Nanobody substitutions against ribonuclease VapC

The target is the bacterial ribonuclease VapC: MNKFVLDASVVLAFLNREPGFETIAALLEEAAISAVNVAEAATKLADKGANRIQETIRELKLEIMDFDEHLAYRAAALRRATRKTGLSLGDRACLATAQKLGVPAVTADRKWAQLRLDVEIQVVR

The starting nanobody, numbered sequentially like the target, is: QLQLVESGGGLVQAGGSMRLSCAASRNIIGLTMGWHRQAPGKQRELVAKIFISSTYYADSVKGRFTISRDNTKNTVYLQMNSLKVEDTAVYYCAALTVFDDEPYWGQGTQVTVSS

Predicted structure:
């Protein structure tokens, strides 16, 4: 059912109401997200002084995917191809989850555009 | 600078229906929108709220009231059915961001339910 896997930057762009965030609303209805990226988004919201973080994220109605042992090793395997781009563990968790589900990974981070992987990457502004 | 303007209130007989509207001056996508009410001599209470597609209703109005939104018109609605005298109150539209401790409030619209 899910057509996309989002990273934390997409969730943050929507909640921060960054320019163009309105188009992200449609993605949320058909998207999954790794629990690692939920933790990352929640942490950044807390750092910015946001309130009601858990309630807000839960109300986005994303399918939250557990980050299990299999995905952990898939994320590790992505290190070599993503090292020069500087992708974090959270970024690789997003990519591994997208690989597992067979759907595009969606990010607001423009540096992902230079990646050449067997998973499709869409960059939103 | 978000401004909220309620409309649609008035006098209605018990058992009747009424629809309130709340027009926002700015885009409401990503905001928690809600309706509160304050009856004479009572504290303001949450009636309903909506965020994206998630809704909440106070127990006293469940099954009778429906909150909805039209993002293209920046408008939130409260459909009130099977109205009771105890629903008499000033109804306020509210908007809240994830970063705000306090809602933005409208001016309120009076709903009076007569027996």
């Amino acid at each position: 059912m899910n057509k996309f896997v989002l990273d934390a930057s997409v969730v943050l762009a929507f909640l921060n109401r960054e320019p163009g965030f309105e188009t992200i609303a449609a993605l949320l209805e058909e998207a999954a997200i790794s629990a690692v990226n939920v933790a990352e988004a929640a942490t950044k919201l807390a750092d910015k002084g946001a309130n009601r973080i858990q309630e807000t994220i839960r109300e986005l109605k994303l399918e939250i995917m557990d980050f299990d042992e299999h995905l952990a090793y898939r994320a590790a395997a992505l290190r070599r191809a993503t090292r020069k781009t500087g992708l974090s563990l959270g970024d690789r968790a997003c990519l591994a989850t997208a690989q597992k589900l067979g759907v595009p990974a969606v990010t607001a981070d423009r540096k992902w555009a230079q990646l050449r992987l067997d998973v499709e990457i869409q960059v939103v502004r | 600078q978000l401004q909220l303007v309620e409309s649609g209130g008035g006098l209605v007989q018990a058992g009747g229906s009424m629809r309130l509207s709340c027009a926002a001056s700015r885009n409401i996508i990503g905001l928690t929108m809600g309706w509160h009410r304050q009856a004479p001599g009572k504290q303001r209470e949450l009636v309903a709220k909506i965020f994206i597609s998630s809704t909440y209703y106070a127990d006293s109005v469940k099954g009778r009231f429906t909150i909805s939104r039209d993002n293209t018109k920046n408008t939130v609605y409260l459909q009130m059915n099977s109205l009771k005298v105890e629903d008499t109150a000033v109804y306020y539209c509210a908007a809240l961001t994830v970063f705000d401790d306090e809602p933005y409030w409208g001016q309120g619209t009076q709903v009076t339910v007569s027996s």

Every structure and binding outcome described here is computed rather than measured.

1. Q: What does I29F do in the binder's CDR1? A: It is predicted to diminish binding sharply. I29 rests against target F14, F21 and E22, with a backbone hydrogen bond to R17. The mutant cannot be placed reliably, leaving the cause unclear. The starting design remains the parent sequence, the best so far and the basis for the next mutant.

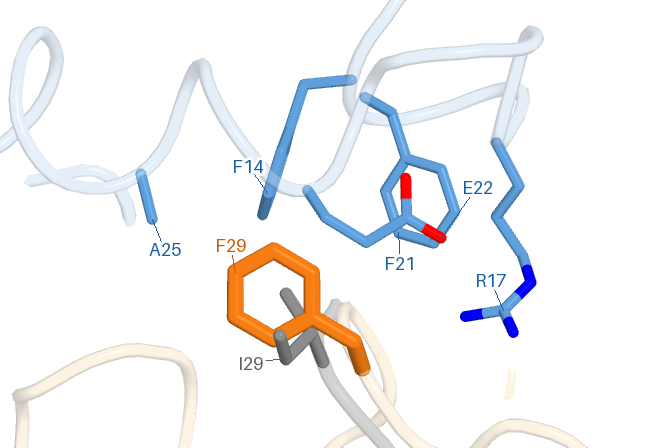
I29F near target F14, R17, F21 and E22, with the old side chain gray, the new one orange and target residues blue. Dashes in these pictures mark polar contacts in a single prediction; the discussion ignores those that don't recur across predictions.

2. Q: How does the binder fare with N27D and V98A? A: It becomes a much poorer predicted binder. N27 hydrogen-bonds to target R17 and E22, while V98 in CDR3 meets target N51 and T56. No dependable pose emerges. Aspartate may repel E22 and alanine may leave a gap, but their effects cannot be separated.

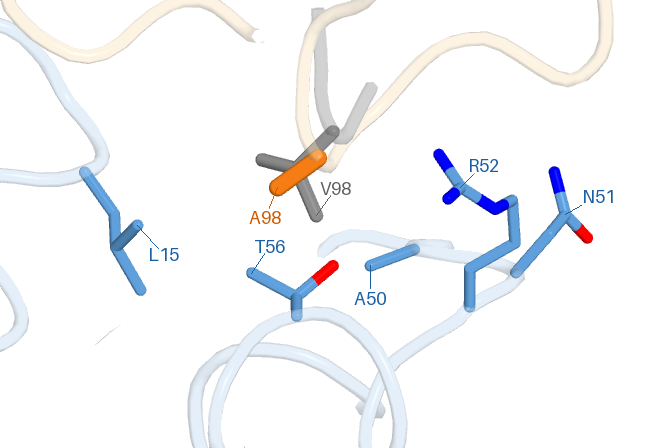
V98A near target L15, N51 and T56.

3. Q: What follows from pairing T32P in CDR1 with F99Y in CDR3? A: The pair is predicted to boost binding. F99 lies against target N16, L45 and A50; tyrosine trades L45 for K48 and adds a hydrogen bond to N16. Binder position 32, previously without steady contact, now grazes target E59, and binder V98 shifts from target T56 to L15. The added bond plausibly helps, though neither substitution is isolated. Both enter the parent sequence.

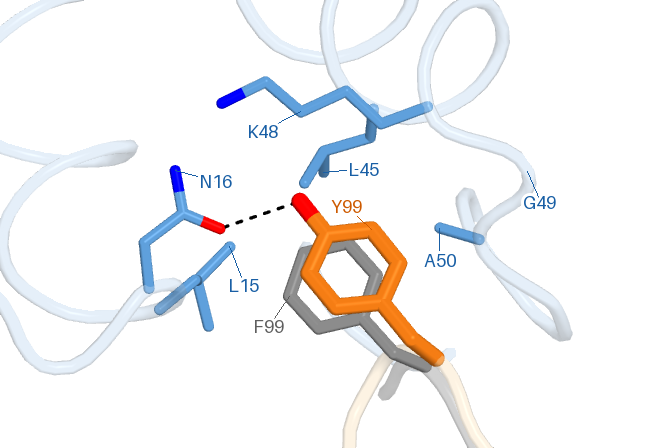
F99Y near target N16, L45, K48 and A50.

4. Q: What is the effect of Y99S? A: Predicted binding diminishes greatly, and the binder has no clear placement. Serine keeps a hydroxyl but is probably too short to reproduce tyrosine's bond to target N16 or its packing against K48 and A50.

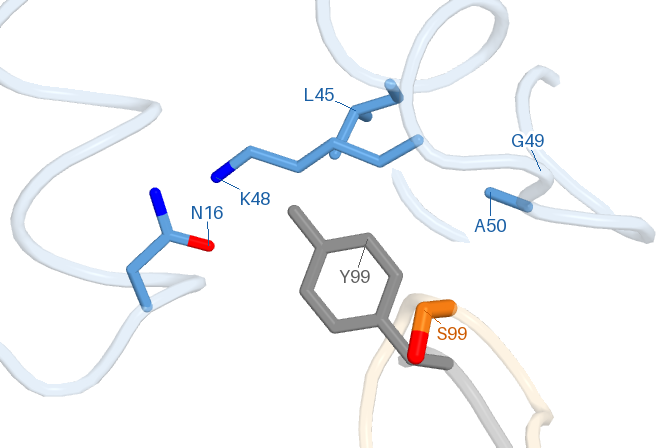
Y99S near target N16, K48 and A50.

5. Q: How do N27W and S53H compare with the parent sequence? A: They give a poorer predicted binder. N27 bonds to target R17 and E22, whereas S53 in CDR2 only brushes target E29. Losing asparagine's bond to E22 could matter, but the mutant's pose is too uncertain to tell.

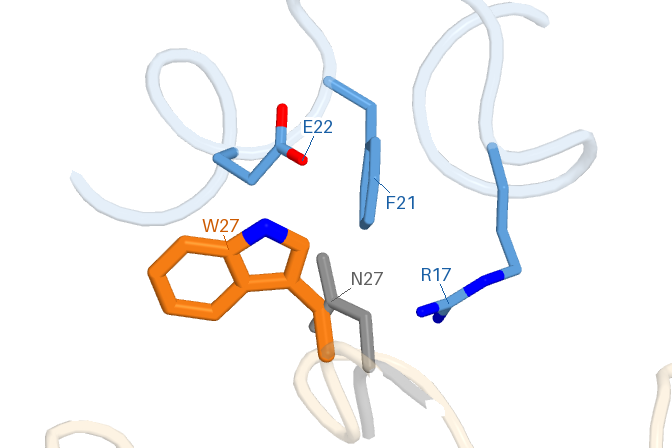
N27W near target R17, F21 and E22.

6. Q: What happens with I29W plus V98N? A: Together they are predicted to diminish binding severely, with no trustworthy pose. In the parent sequence, I29 sits against target F21 and E22, and V98 against target L15. Tryptophan may be too bulky, or asparagine too polar for a leucine neighbor.

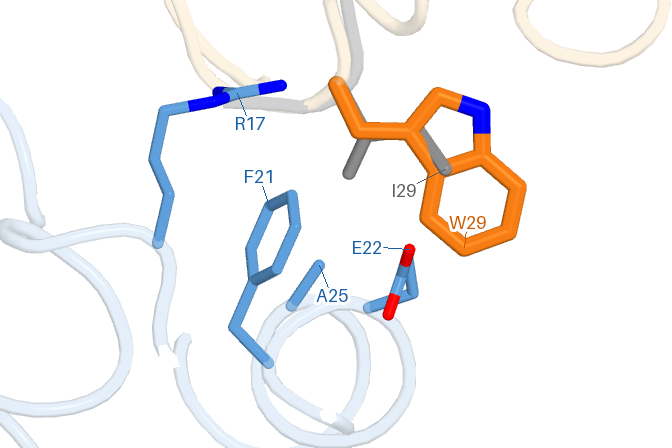
I29W, overlaid on the parent's pose, near target R17, F21, E22 and A25.

7. Q: Does Y99W alter predicted binding? A: Yes, it diminishes it. Tryptophan packs against target L45, K48 and A50 but lacks tyrosine's hydrogen bond to N16. Elsewhere, binder I52 moves from target F14 to E29, and binder V98 from target L15 to T56. A larger ring apparently cannot replace a well-placed hydroxyl.

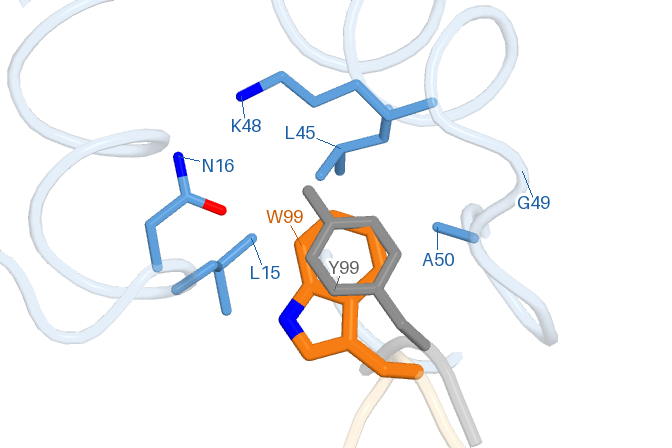
Y99W near target N16, L45, K48 and A50.

8. Q: What comes of F51L in CDR2 together with Y99F? A: This mutant is a poorer predicted binder. Leucine keeps the contact with target E59 but not L60. Phenylalanine retains target K48 and A50 but, lacking a hydroxyl, loses the bond to N16. Binder L31 and V98 also lose packing, and either substitution could be responsible.

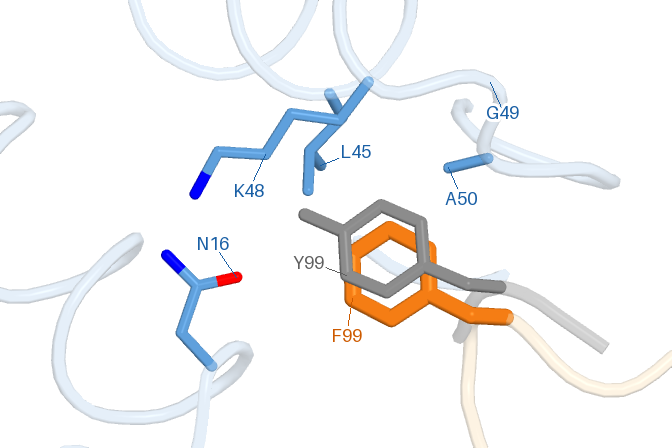
Y99F near target N16, K48 and A50.

9. Q: How does CDR1 respond to L31V? A: Predicted binding is essentially unchanged. Leucine leans on target R17, which the shorter valine scarcely reaches, and binder I52 loses touch with target F14. These contacts seem to contribute little. The parent sequence keeps L31.

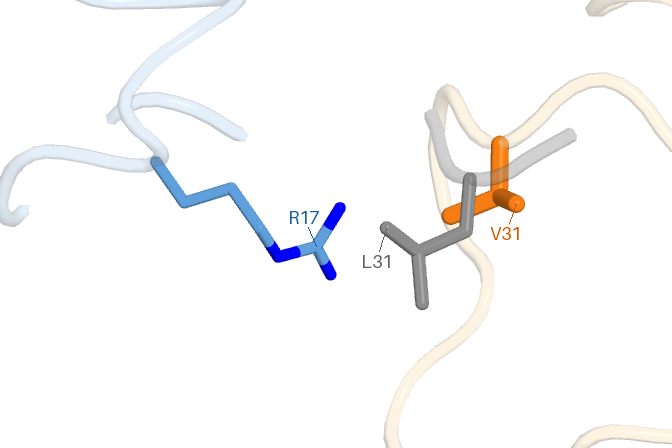
L31V near target R17.

10. Q: What about the neighboring substitution G30W? A: It is predicted to diminish binding drastically. G30 makes only glancing contact with target F14 and R17, and the mutant finds no convincing pose. There may be no room for tryptophan, or the loop may need glycine's flexibility.

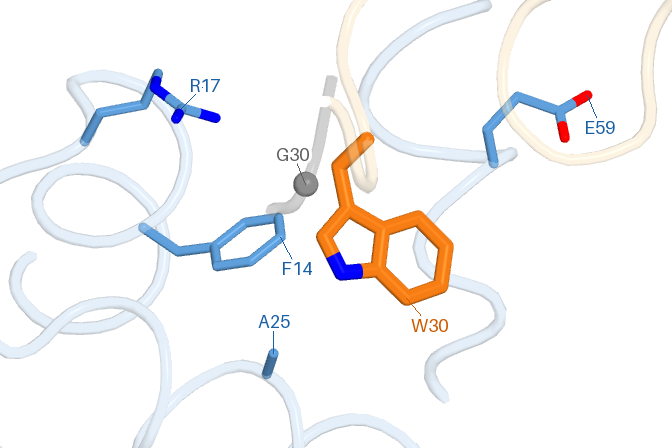
G30W near target F14, R17, A25 and E59.

11. Q: Where do I29P and F51H leave the design? A: It is a far poorer predicted binder, without a reliable placement. I29 makes a backbone bond to target R17, and F51 covers target E59 and L60. Proline may distort the CDR1 backbone, while the more polar histidine may suit L60 less well; the two effects are not separated.

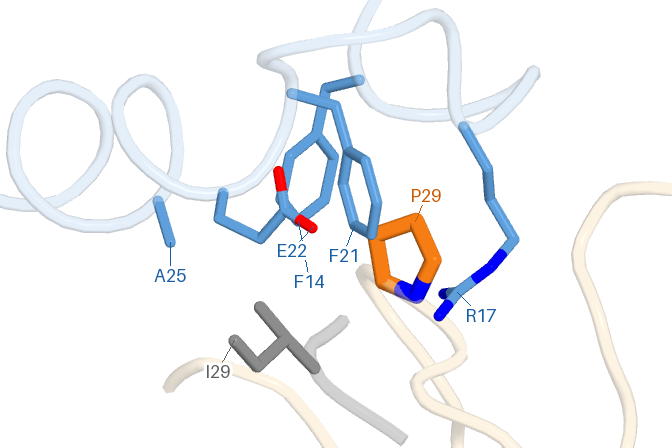
I29P, overlaid on the parent's pose, near target R17, F21 and E22.

12. Q: What results when I29F accompanies I52V? A: Predicted binding stays about level, so the parent sequence stands. F29 keeps isoleucine's contacts with target R17, F21 and E22 and adds A25. Binder position 52 exchanges target F14 for A25, and binder S53 gains a hydrogen bond to target E29. Compared with mutant 1, this suggests that the effect of F29 depends on the surrounding binder sequence.

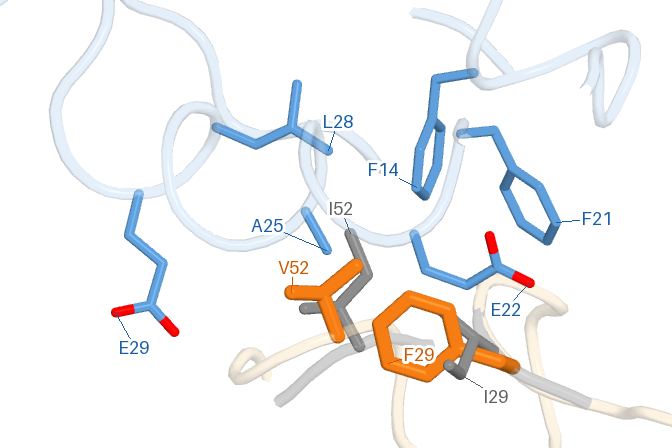
I29F and I52V near target F14, F21, E22, A25 and E29.

13. Q: How does a mutant carrying L31F and S54G perform? A: It is a much poorer predicted binder. L31 packs against target R17, and S54 in CDR2 skims target K61. A rigid ring might crowd R17, or glycine might loosen CDR2, but there is no dependable pose to support either idea.

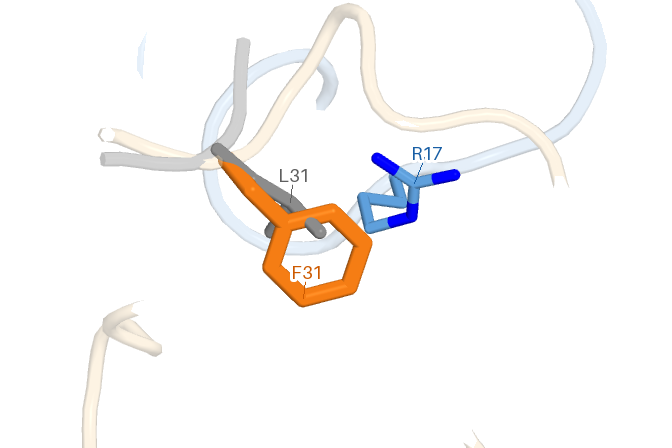
L31F near target R17.

14. Q: What does S54E do on its own? A: It is predicted to diminish binding. Where serine hardly meets target K61, glutamate packs against it and forms a salt bridge. These contacts do not explain the result, and they show that a modelled charge pair need not bring a gain.

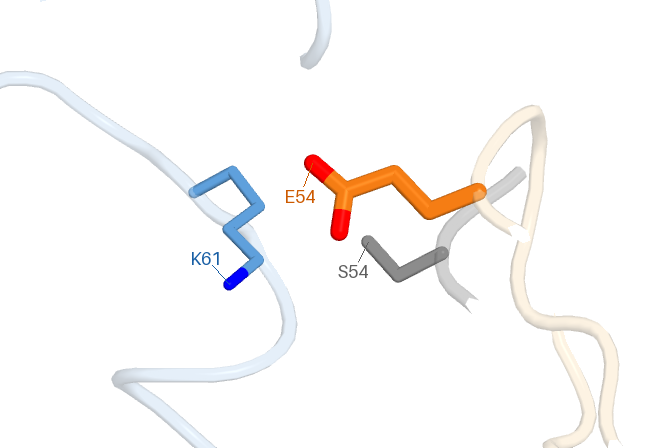
S54E near target K61.

15. Q: What happens when I29F is combined with S54Y? A: The result is a better predicted binder. F29 again adds target A25 to its contacts, and Y54 lies against target K61, whose long side chain can suit an aromatic ring. Binder S53 and T97 gain hydrogen bonds to target E29 and R52 respectively, and binder Y99 reaches target L45. Broader packing may explain the gain, though neither substitution is tested alone in this background. Both join the parent sequence.

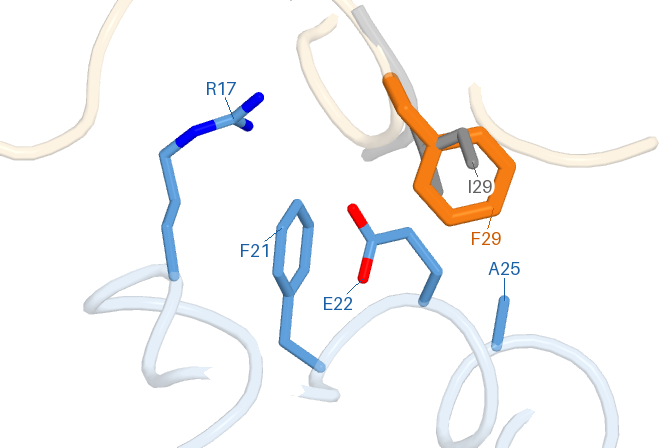
I29F near target R17, F21, E22 and A25.

16. Q: What is the outcome of Y54S with L96S in CDR3? A: Predicted binding diminishes steeply. Binder position 54 swaps packing against target K61 for a hydrogen bond to E59, while binder position 96 loses its hold on target R52. The bonds made by binder S53 and T97 also disappear. Both serines may be too small to maintain the packing.

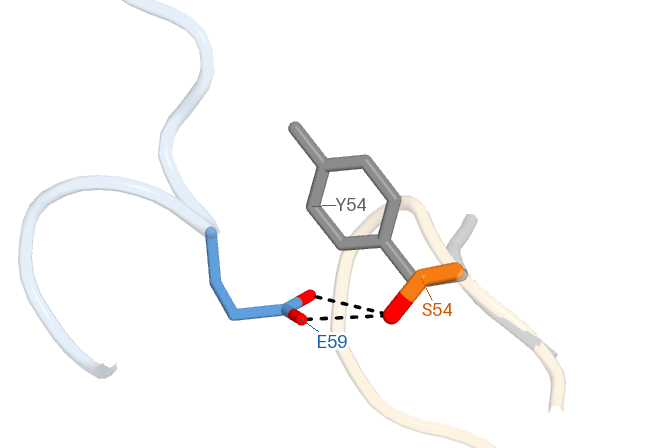
Y54S near target E59, with the parent overlaid on the mutant's pose.

17. Q: How does L96Q affect the binder? A: It is predicted to boost binding, and the mutant becomes the parent sequence. Like leucine, glutamine packs against target R52. Binder P32 settles against target E59, while binder T97 loses its backbone bond to target R52. A long polar side chain may suit arginine better, although the contacts offer no clear explanation.

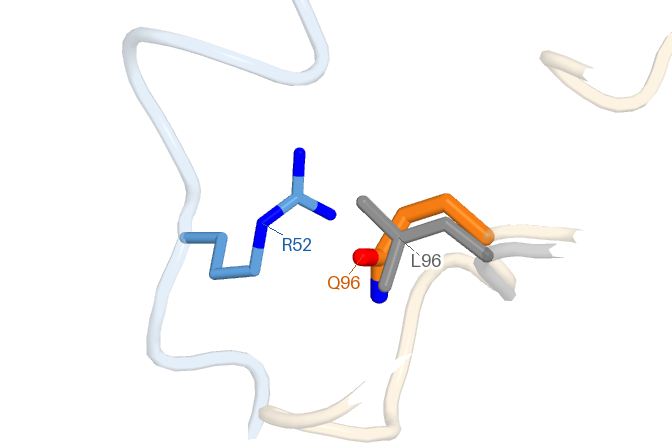
L96Q near target R52.

18. Q: What do Y99F and D101P do together in CDR3? A: They make a poorer predicted binder and are not kept. F99 preserves packing against target L45, K48 and A50 but loses the bond to N16. D101 hydrogen-bonds to target N51, which proline merely grazes. Losing either polar link could account for the decline.

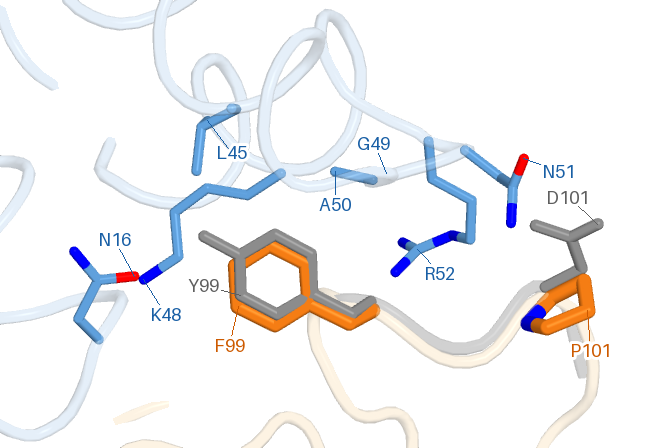
Y99F and D101P near target N16, L45, K48, A50 and N51.

The best design overall carries I29F, T32P, S54Y, L96Q and F99Y: QLQLVESGGGLVQAGGSMRLSCAASRNIFGLPMGWHRQAPGKQRELVAKIFISYTYYADSVKGRFTISRDNTKNTVYLQMNSLKVEDTAVYYCAAQTVYDDEPYWGQGTQVTVSS

It is a far better predicted binder than the starting nanobody, and its interface is modelled with moderate confidence.

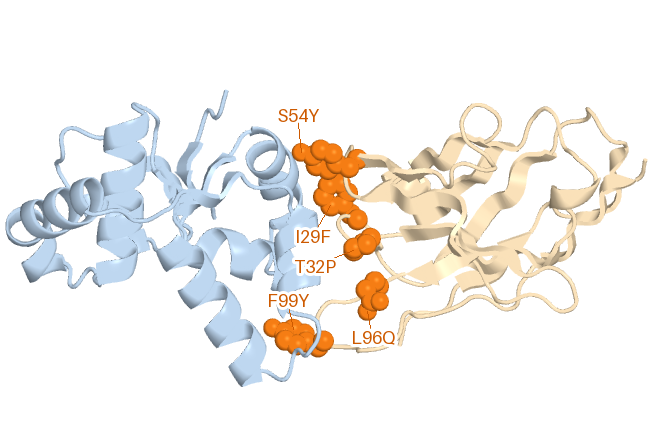
The whole final complex, with the target pale blue, the binder pale orange and side chains that differ from the start as orange spheres.

Against this target, the predictions most clearly favor tyrosine at binder position 99, with a ring for target L45, K48 and A50 and a hydroxyl for N16. Elsewhere in CDR3, they favor glutamine at 96 beside target R52. Paired substitutions also suggest keeping hydrophobic V98 against target L15 and T56, and polar D101 bonded to target N51.

In CDR1, the favored design has N27 bonding to target R17 and E22, glycine at 30, and a hydrophobic residue at 29 against target F21 and E22, with phenylalanine suiting only some backgrounds. In CDR2, aromatic F51 covers target F14, E59 and L60, and Y54 meets target K61, while binder K49 and S53 make polar links to target E59 and E29 respectively.

The predictions argue against serine or tryptophan at binder position 99, tryptophan at 30 and glutamate at 54. On the less direct evidence of pairs, they also disfavor proline or tryptophan at 29, serine at 96, and substitutions that remove the side-chain hydrogen bonds at 27, 99 or 101.